The starting design was a 93-residue helical minibinder, modelled against a peptidase M41 domain-containing protein from Amycolatopsis, with its first, second and fifth helices facing the target.

Target sequence: MAKYTDEEAATLALAAHEVGHAMVCREYGLKVLGVWIRSDAGQMDHADPDMTNQAQVDGALAVFFGGLEAGAMWAQRNVGMWRGEAMRWSKKCSESDLGHYAKLRRQGSLSQAKHQDMARRVIRGNWGRIDRLAKKLAADGQLSGRHFT

Starting binder: DDDDDDDAADLAFLEKHRPKLDRVFDQLLASDDDDDGFLARLFAGDEDESRATYDRYGSAEALFEALEAALKAGDKKEAKRIYLALYALIRSR

Binder residues L14, E15, R18, L21 and I90 gathered around W82 on a target loop, while R18 and D22 hydrogen-bonded to the nearby target backbone. The binder's F25, L42, F43 and Y87 lay along the helix following that loop, and its D26 and R93 formed salt bridges. All structures and binding effects described here were computed, and only experiments could confirm them.

The first candidate carried D48→E in binder helix 3, and predicted affinity was essentially unchanged. Neither acidic side chain made lasting contact with the target. The starting design remained the parent, the best design so far and the base for the next replacement.

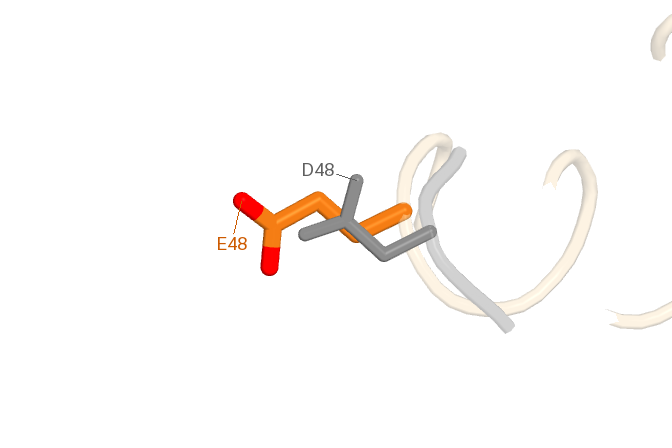
D48→E, with no target residue near enough to draw; close-ups show old side chains in gray, new ones in orange and target residues in blue. Throughout, dashed lines are the polar contacts of just the one model drawn; a bond that most other predictions lack is treated as absent in the text.

F43→T, in helix 2, increased predicted affinity. The phenylalanine had rested against target M87, R88 and K91, whereas the small, polar threonine hydrogen-bonded to K91. Binder L39 also gained contact with target K91, and binder D35 paired with target R105, so the benefit may have been spread across the interface. This candidate became the parent.

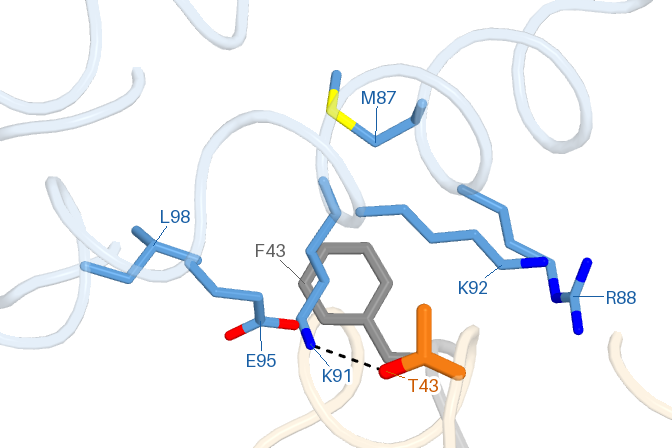
F43→T beside target M87, R88 and K91.

With L39→I in the same helix, the design was far less likely to bind, by the model. Leucine had nestled against target L68, M87 and K91, but the variant could not be placed reliably. Isoleucine branches closer to the backbone, which may have suited neither the helix nor this patch.

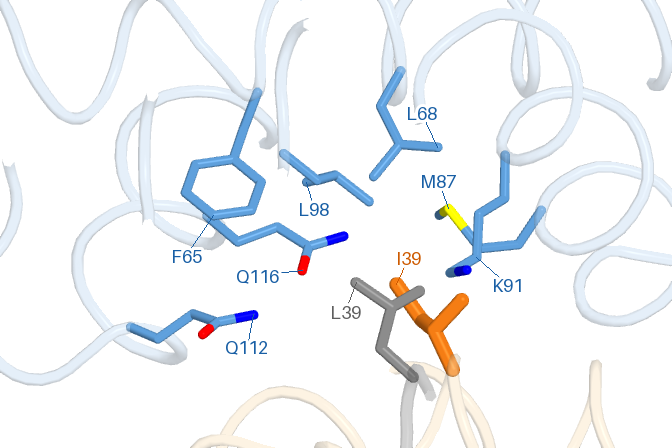
L39→I among target L68, M87 and K91.

R18→I, in helix 1, was predicted to weaken binding greatly. Arginine had lain against target W82 and hydrogen-bonded to the backbone of G80 and M81. An isoleucine side chain cannot make those bonds, a plausible reason why no dependable binding arrangement emerged.

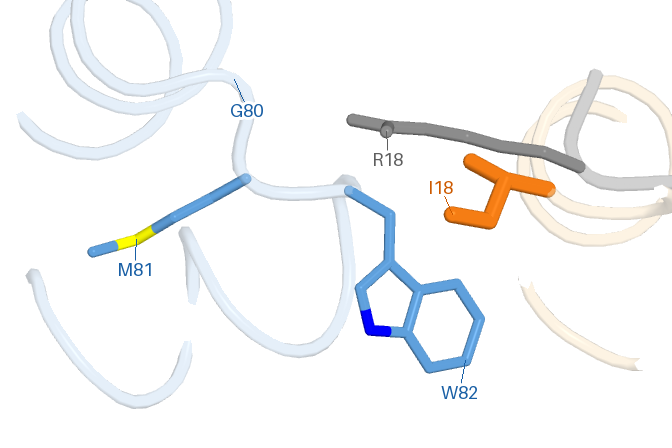
R18→I at target G80, M81 and W82.

The replacement Y83→F in helix 5 gave a much poorer predicted binder. Tyrosine had only grazed target G84, and phenylalanine made no lasting contact. The salt bridge from binder R93 to target E85 also disappeared, but the local contacts did not explain why removing a hydroxyl cost so much.

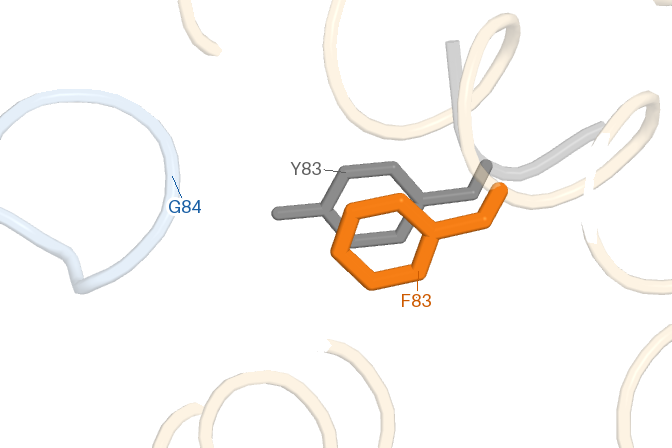
Y83→F near target G84.

One candidate combined L14→F, D22→N, L42→F and Y87→I, and predicted affinity fell steeply. In the parent, these positions had met the target at W82, R83, M87 and R88, among other residues. The new complex was too uncertain to interpret, and no single replacement could be blamed.

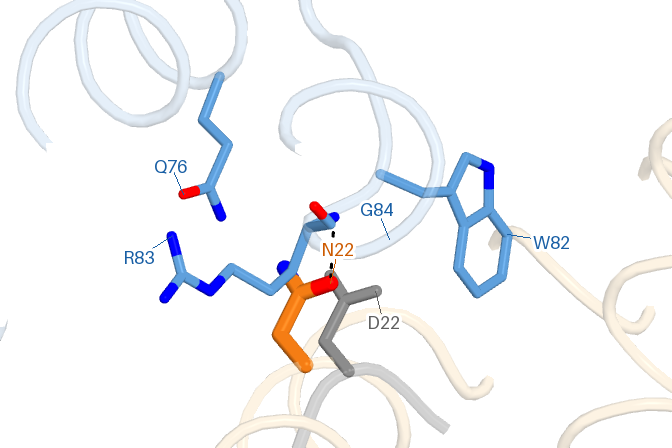
D22→N beside target Q76, W82, R83 and G84.

Y87→D alone, in helix 5, was predicted to strengthen binding. Tyrosine had covered target G84, E85 and R88, while aspartate formed a salt bridge with R88. Pairing with that positive charge apparently outweighed losing both the ring's packing and the bridge from binder D35 to target R105. The new parent carried T43 and D87.

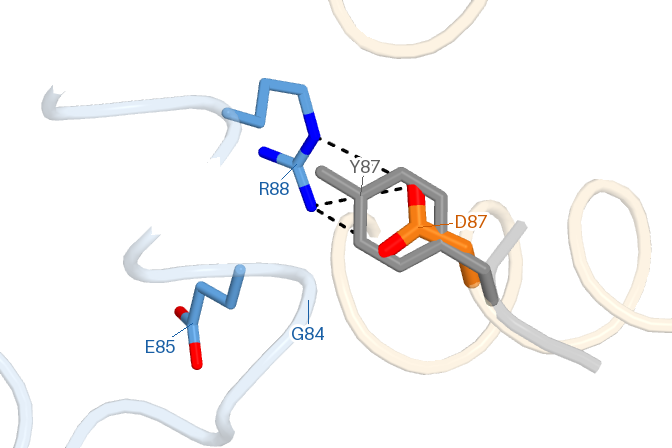
Y87→D facing target G84, E85 and R88.

K20→R, in helix 1, left predicted affinity about where it was. The charge stayed the same and neither residue engaged the target steadily, so the replacement had little to alter. The parent was kept.

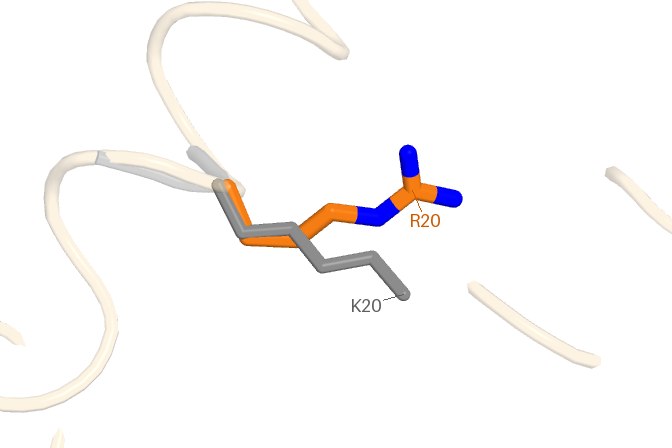
K20→R, with no target residue close enough to show.

After R18→W, predicted affinity decreased sharply. The model found no convincing placement for the binder. With both isoleucine and tryptophan faring badly here, hydrophobic bulk seemed no substitute for arginine's hydrogen bonds to the backbone of target G80 and M81.

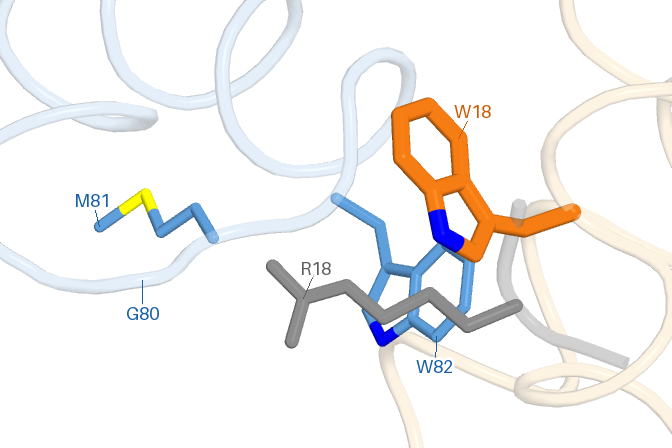
R18→W beside target G80, M81 and W82.

T43→F restored the original helix 2 residue and gave a poorer predicted binder. The ring reached target L68, M87, R88 and K91, but threonine's hydrogen bond to K91 was gone. Binder L39 also lost its packing against target K91, as did binder D26 against target R83. These losses may have exceeded what the ring supplied, and the parent kept T43.

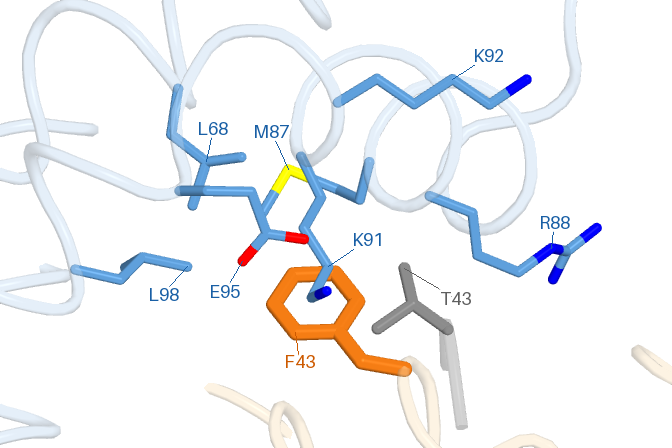
T43→F among target L68, M87, R88 and K91.

D22→Q, in helix 1, made binding far less likely, by the model. Aspartate had sat against target R83 and hydrogen-bonded to its backbone, whereas the variant had no reliable docked position. The longer, neutral glutamine perhaps fitted poorly where a short acid could cap the start of a target helix.

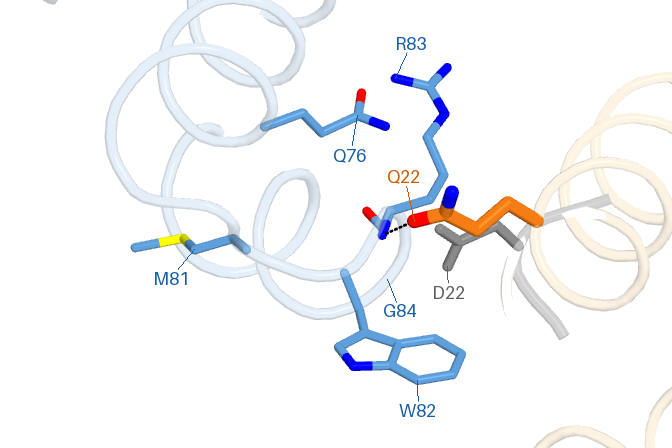
D22→Q near target W82, R83 and G84.

A30→E, further along helix 1, made no appreciable difference to predicted binding. Alanine had just brushed target A113. Glutamate formed a salt bridge with target R120 but also approached the negative D117, so attraction and repulsion may have cancelled. It was not carried forward.

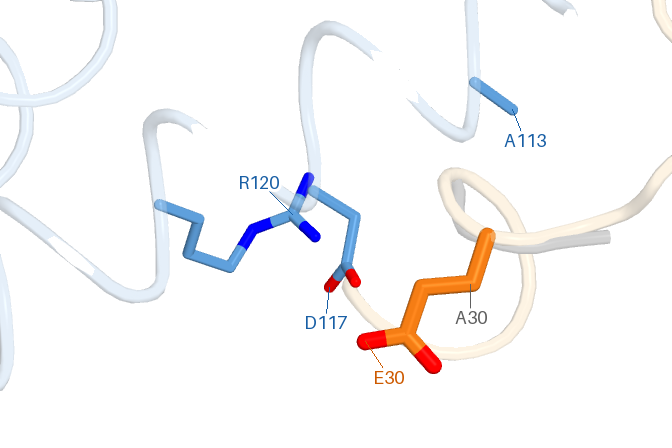
A30→E with target A113, D117 and R120.

The candidate bearing D87→W was a much poorer predicted binder. Tryptophan lay against target G84 and R88 but gave up the salt bridge, and binder E15 lost its contact with target W82. As with the earlier tyrosine, an aromatic ring seemed less useful here than a negative charge.

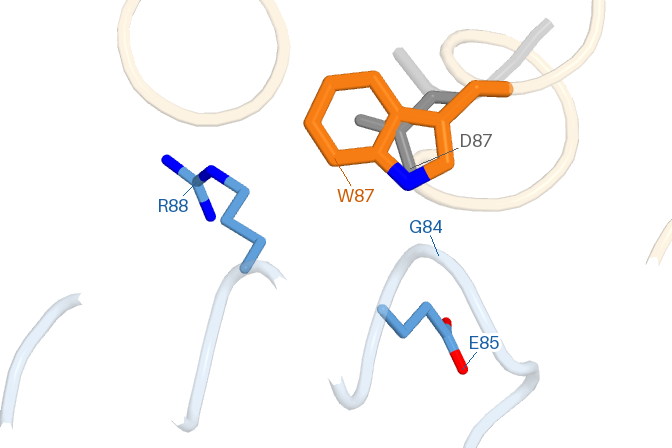
D87→W beside target G84, E85 and R88.

Together, D34→Q, L42→E, R91→A and R93→K greatly decreased predicted affinity. None of the new residues held a steady contact. Binder L42 had packed against target M87 and R88, and binder R93 had paired with target E85; both interactions vanished, along with the hold of binder T43 on target K91. Any relief from removing binder R91 beside the like-charged target R88 was apparently insufficient, though the individual effects could not be separated.

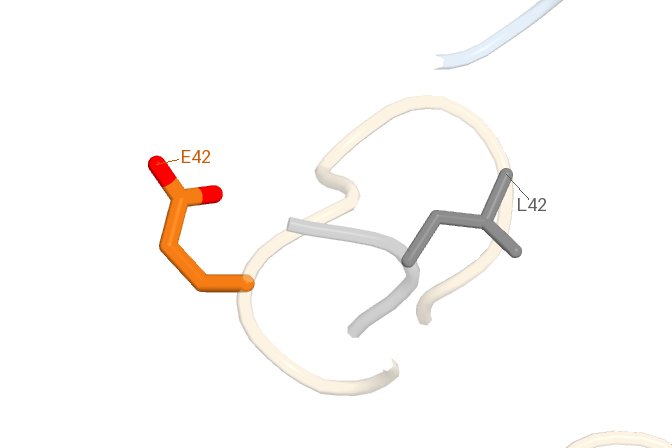
L42→E, with the old binder laid onto the new pose and no target residue near enough to draw.

E78→A, in helix 5, was predicted neither to strengthen nor to weaken binding noticeably. This position had no persistent target contact before or after, and the parent stood.

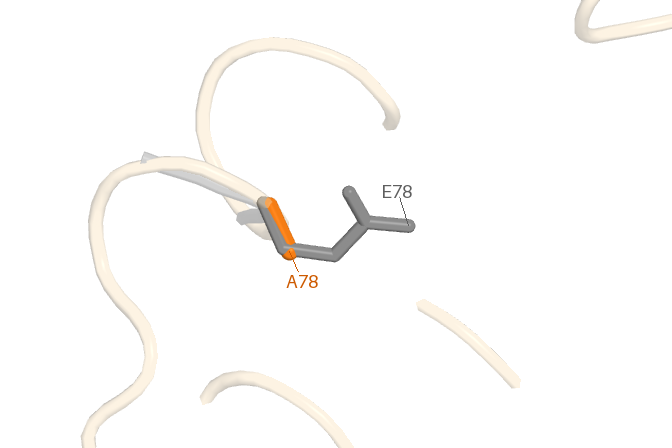
E78→A, with no target residue within drawing range.

The combination of D35→N, D36→G, T43→F and S92→A yielded a better predicted binder. In the loop before helix 2, N35 hydrogen-bonded to target R105 through both backbone and side chain, where D35 had made no stable contact in the parent. Binder G36 gave up the aspartate's salt bridge to that arginine and only skimmed target Q112, while position 92 stayed out of contact. F43 again covered target M87, R88 and K91, and binder L39 again lost its contact with K91. Since T43→F alone had been unfavorable in the same parent, the gain probably depended on its companions, perhaps through the altered loop. All four replacements passed into the new parent.

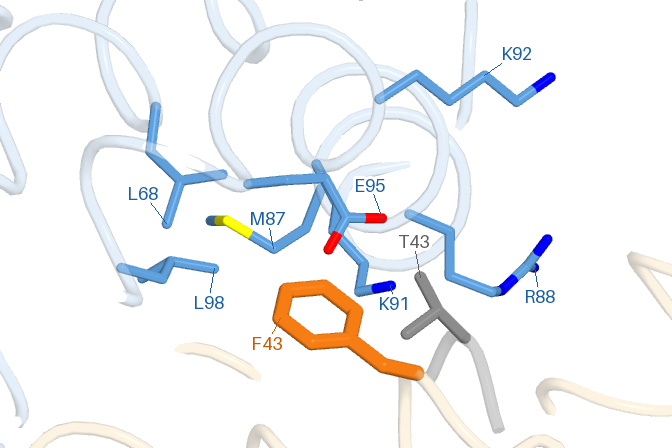
T43→F with target L68, M87, R88 and K91.

D26→L, L29→F, L42→Y and R93→S were jointly predicted to weaken binding severely. No trustworthy complex emerged. The replacements removed the charges that had linked binder D26 to target R83 and R124, and binder R93 to target E85. They also put larger rings where leucines had met target Q116, M87 and R88. Lost charge pairs, crowding or both could have been responsible.

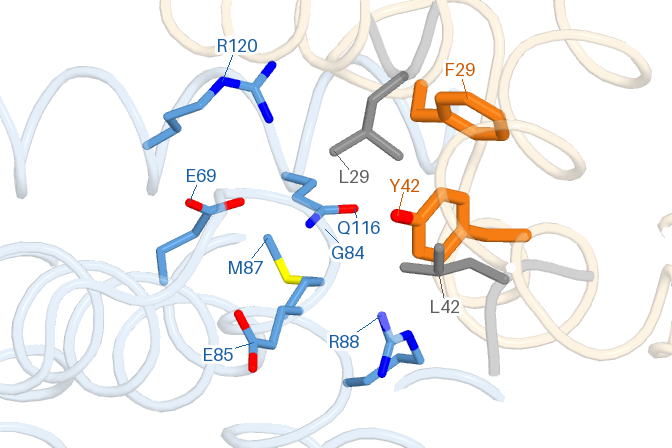
L42→Y and L29→F near target M87, R88, Q116 and R120, with the variant laid onto the parent's pose.

With E15→A, N35→D, G36→F and I90→L, predicted affinity dropped far below the parent's. Binder F36 gained packing against target F65, Y101 and Q112, binder D35 traded hydrogen bonds to target R105 for a salt bridge, and binder L90 still met target W82. However, A15 scarcely reached that tryptophan, and binder D26 lost its packing against target R83. These mixed changes did not clearly explain so large a decline, and the candidate was set aside.

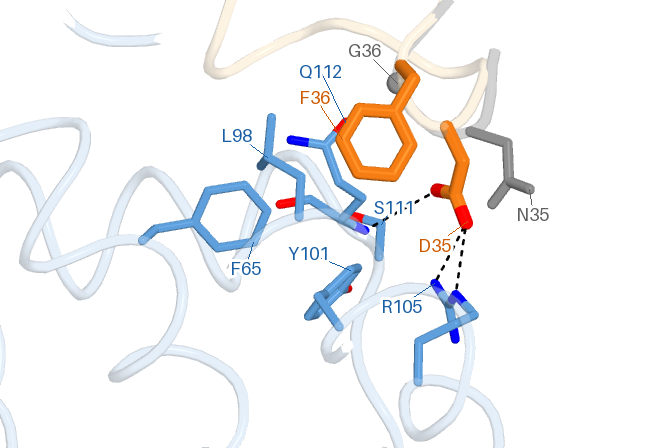
N35→D and G36→F near target F65, Y101, R105 and Q112.

The best design overall was therefore the parent carrying D35→N, D36→G, Y87→D and S92→A, with position 43 back at its original phenylalanine. It was a far better predicted binder than the starting design, and its interface was modelled with confidence.

Final binder: DDDDDDDAADLAFLEKHRPKLDRVFDQLLASDDDNGGFLARLFAGDEDESRATYDRYGSAEALFEALEAALKAGDKKEAKRIYLALDALIRAR

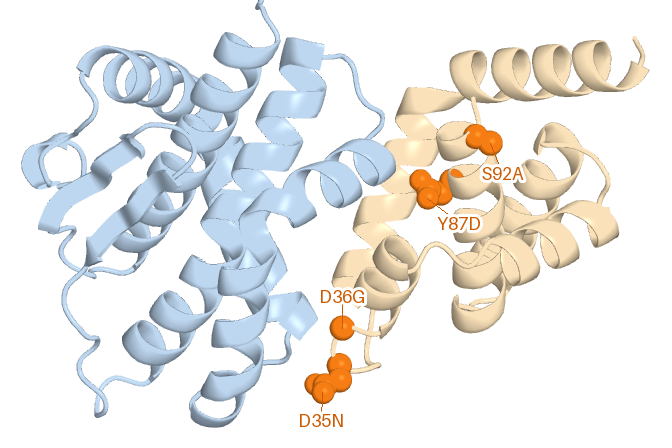
The final complex, with the target in pale blue, the binder in pale orange and side chains that differ from the start as orange spheres.

Against this target, the predictions favored a binder that surrounded target W82 with L14, L21, I90 and the side chains of E15 and R18, and covered target M87 with hydrophobic F25, L39, L42 and F43. They preferred arginine at binder position 18 and aspartate at 22, both bonding to target backbone, and an acid at 87 opposite target R88. The best design also kept binder D26 against target R83 and R124, binder R93 against target E85, and binder N35 against target R105, although none of these was tested alone. Position 43 depended on context: threonine did better as a single change, yet phenylalanine appeared in the best combination.

The predictions argued against hydrophobic replacements at binder position 18, glutamine at 22, isoleucine at 39, phenylalanine at 83 and aromatic rings at 87. Replacements away from the interface offered no clear gain, and neither did a new salt bridge placed beside a like charge.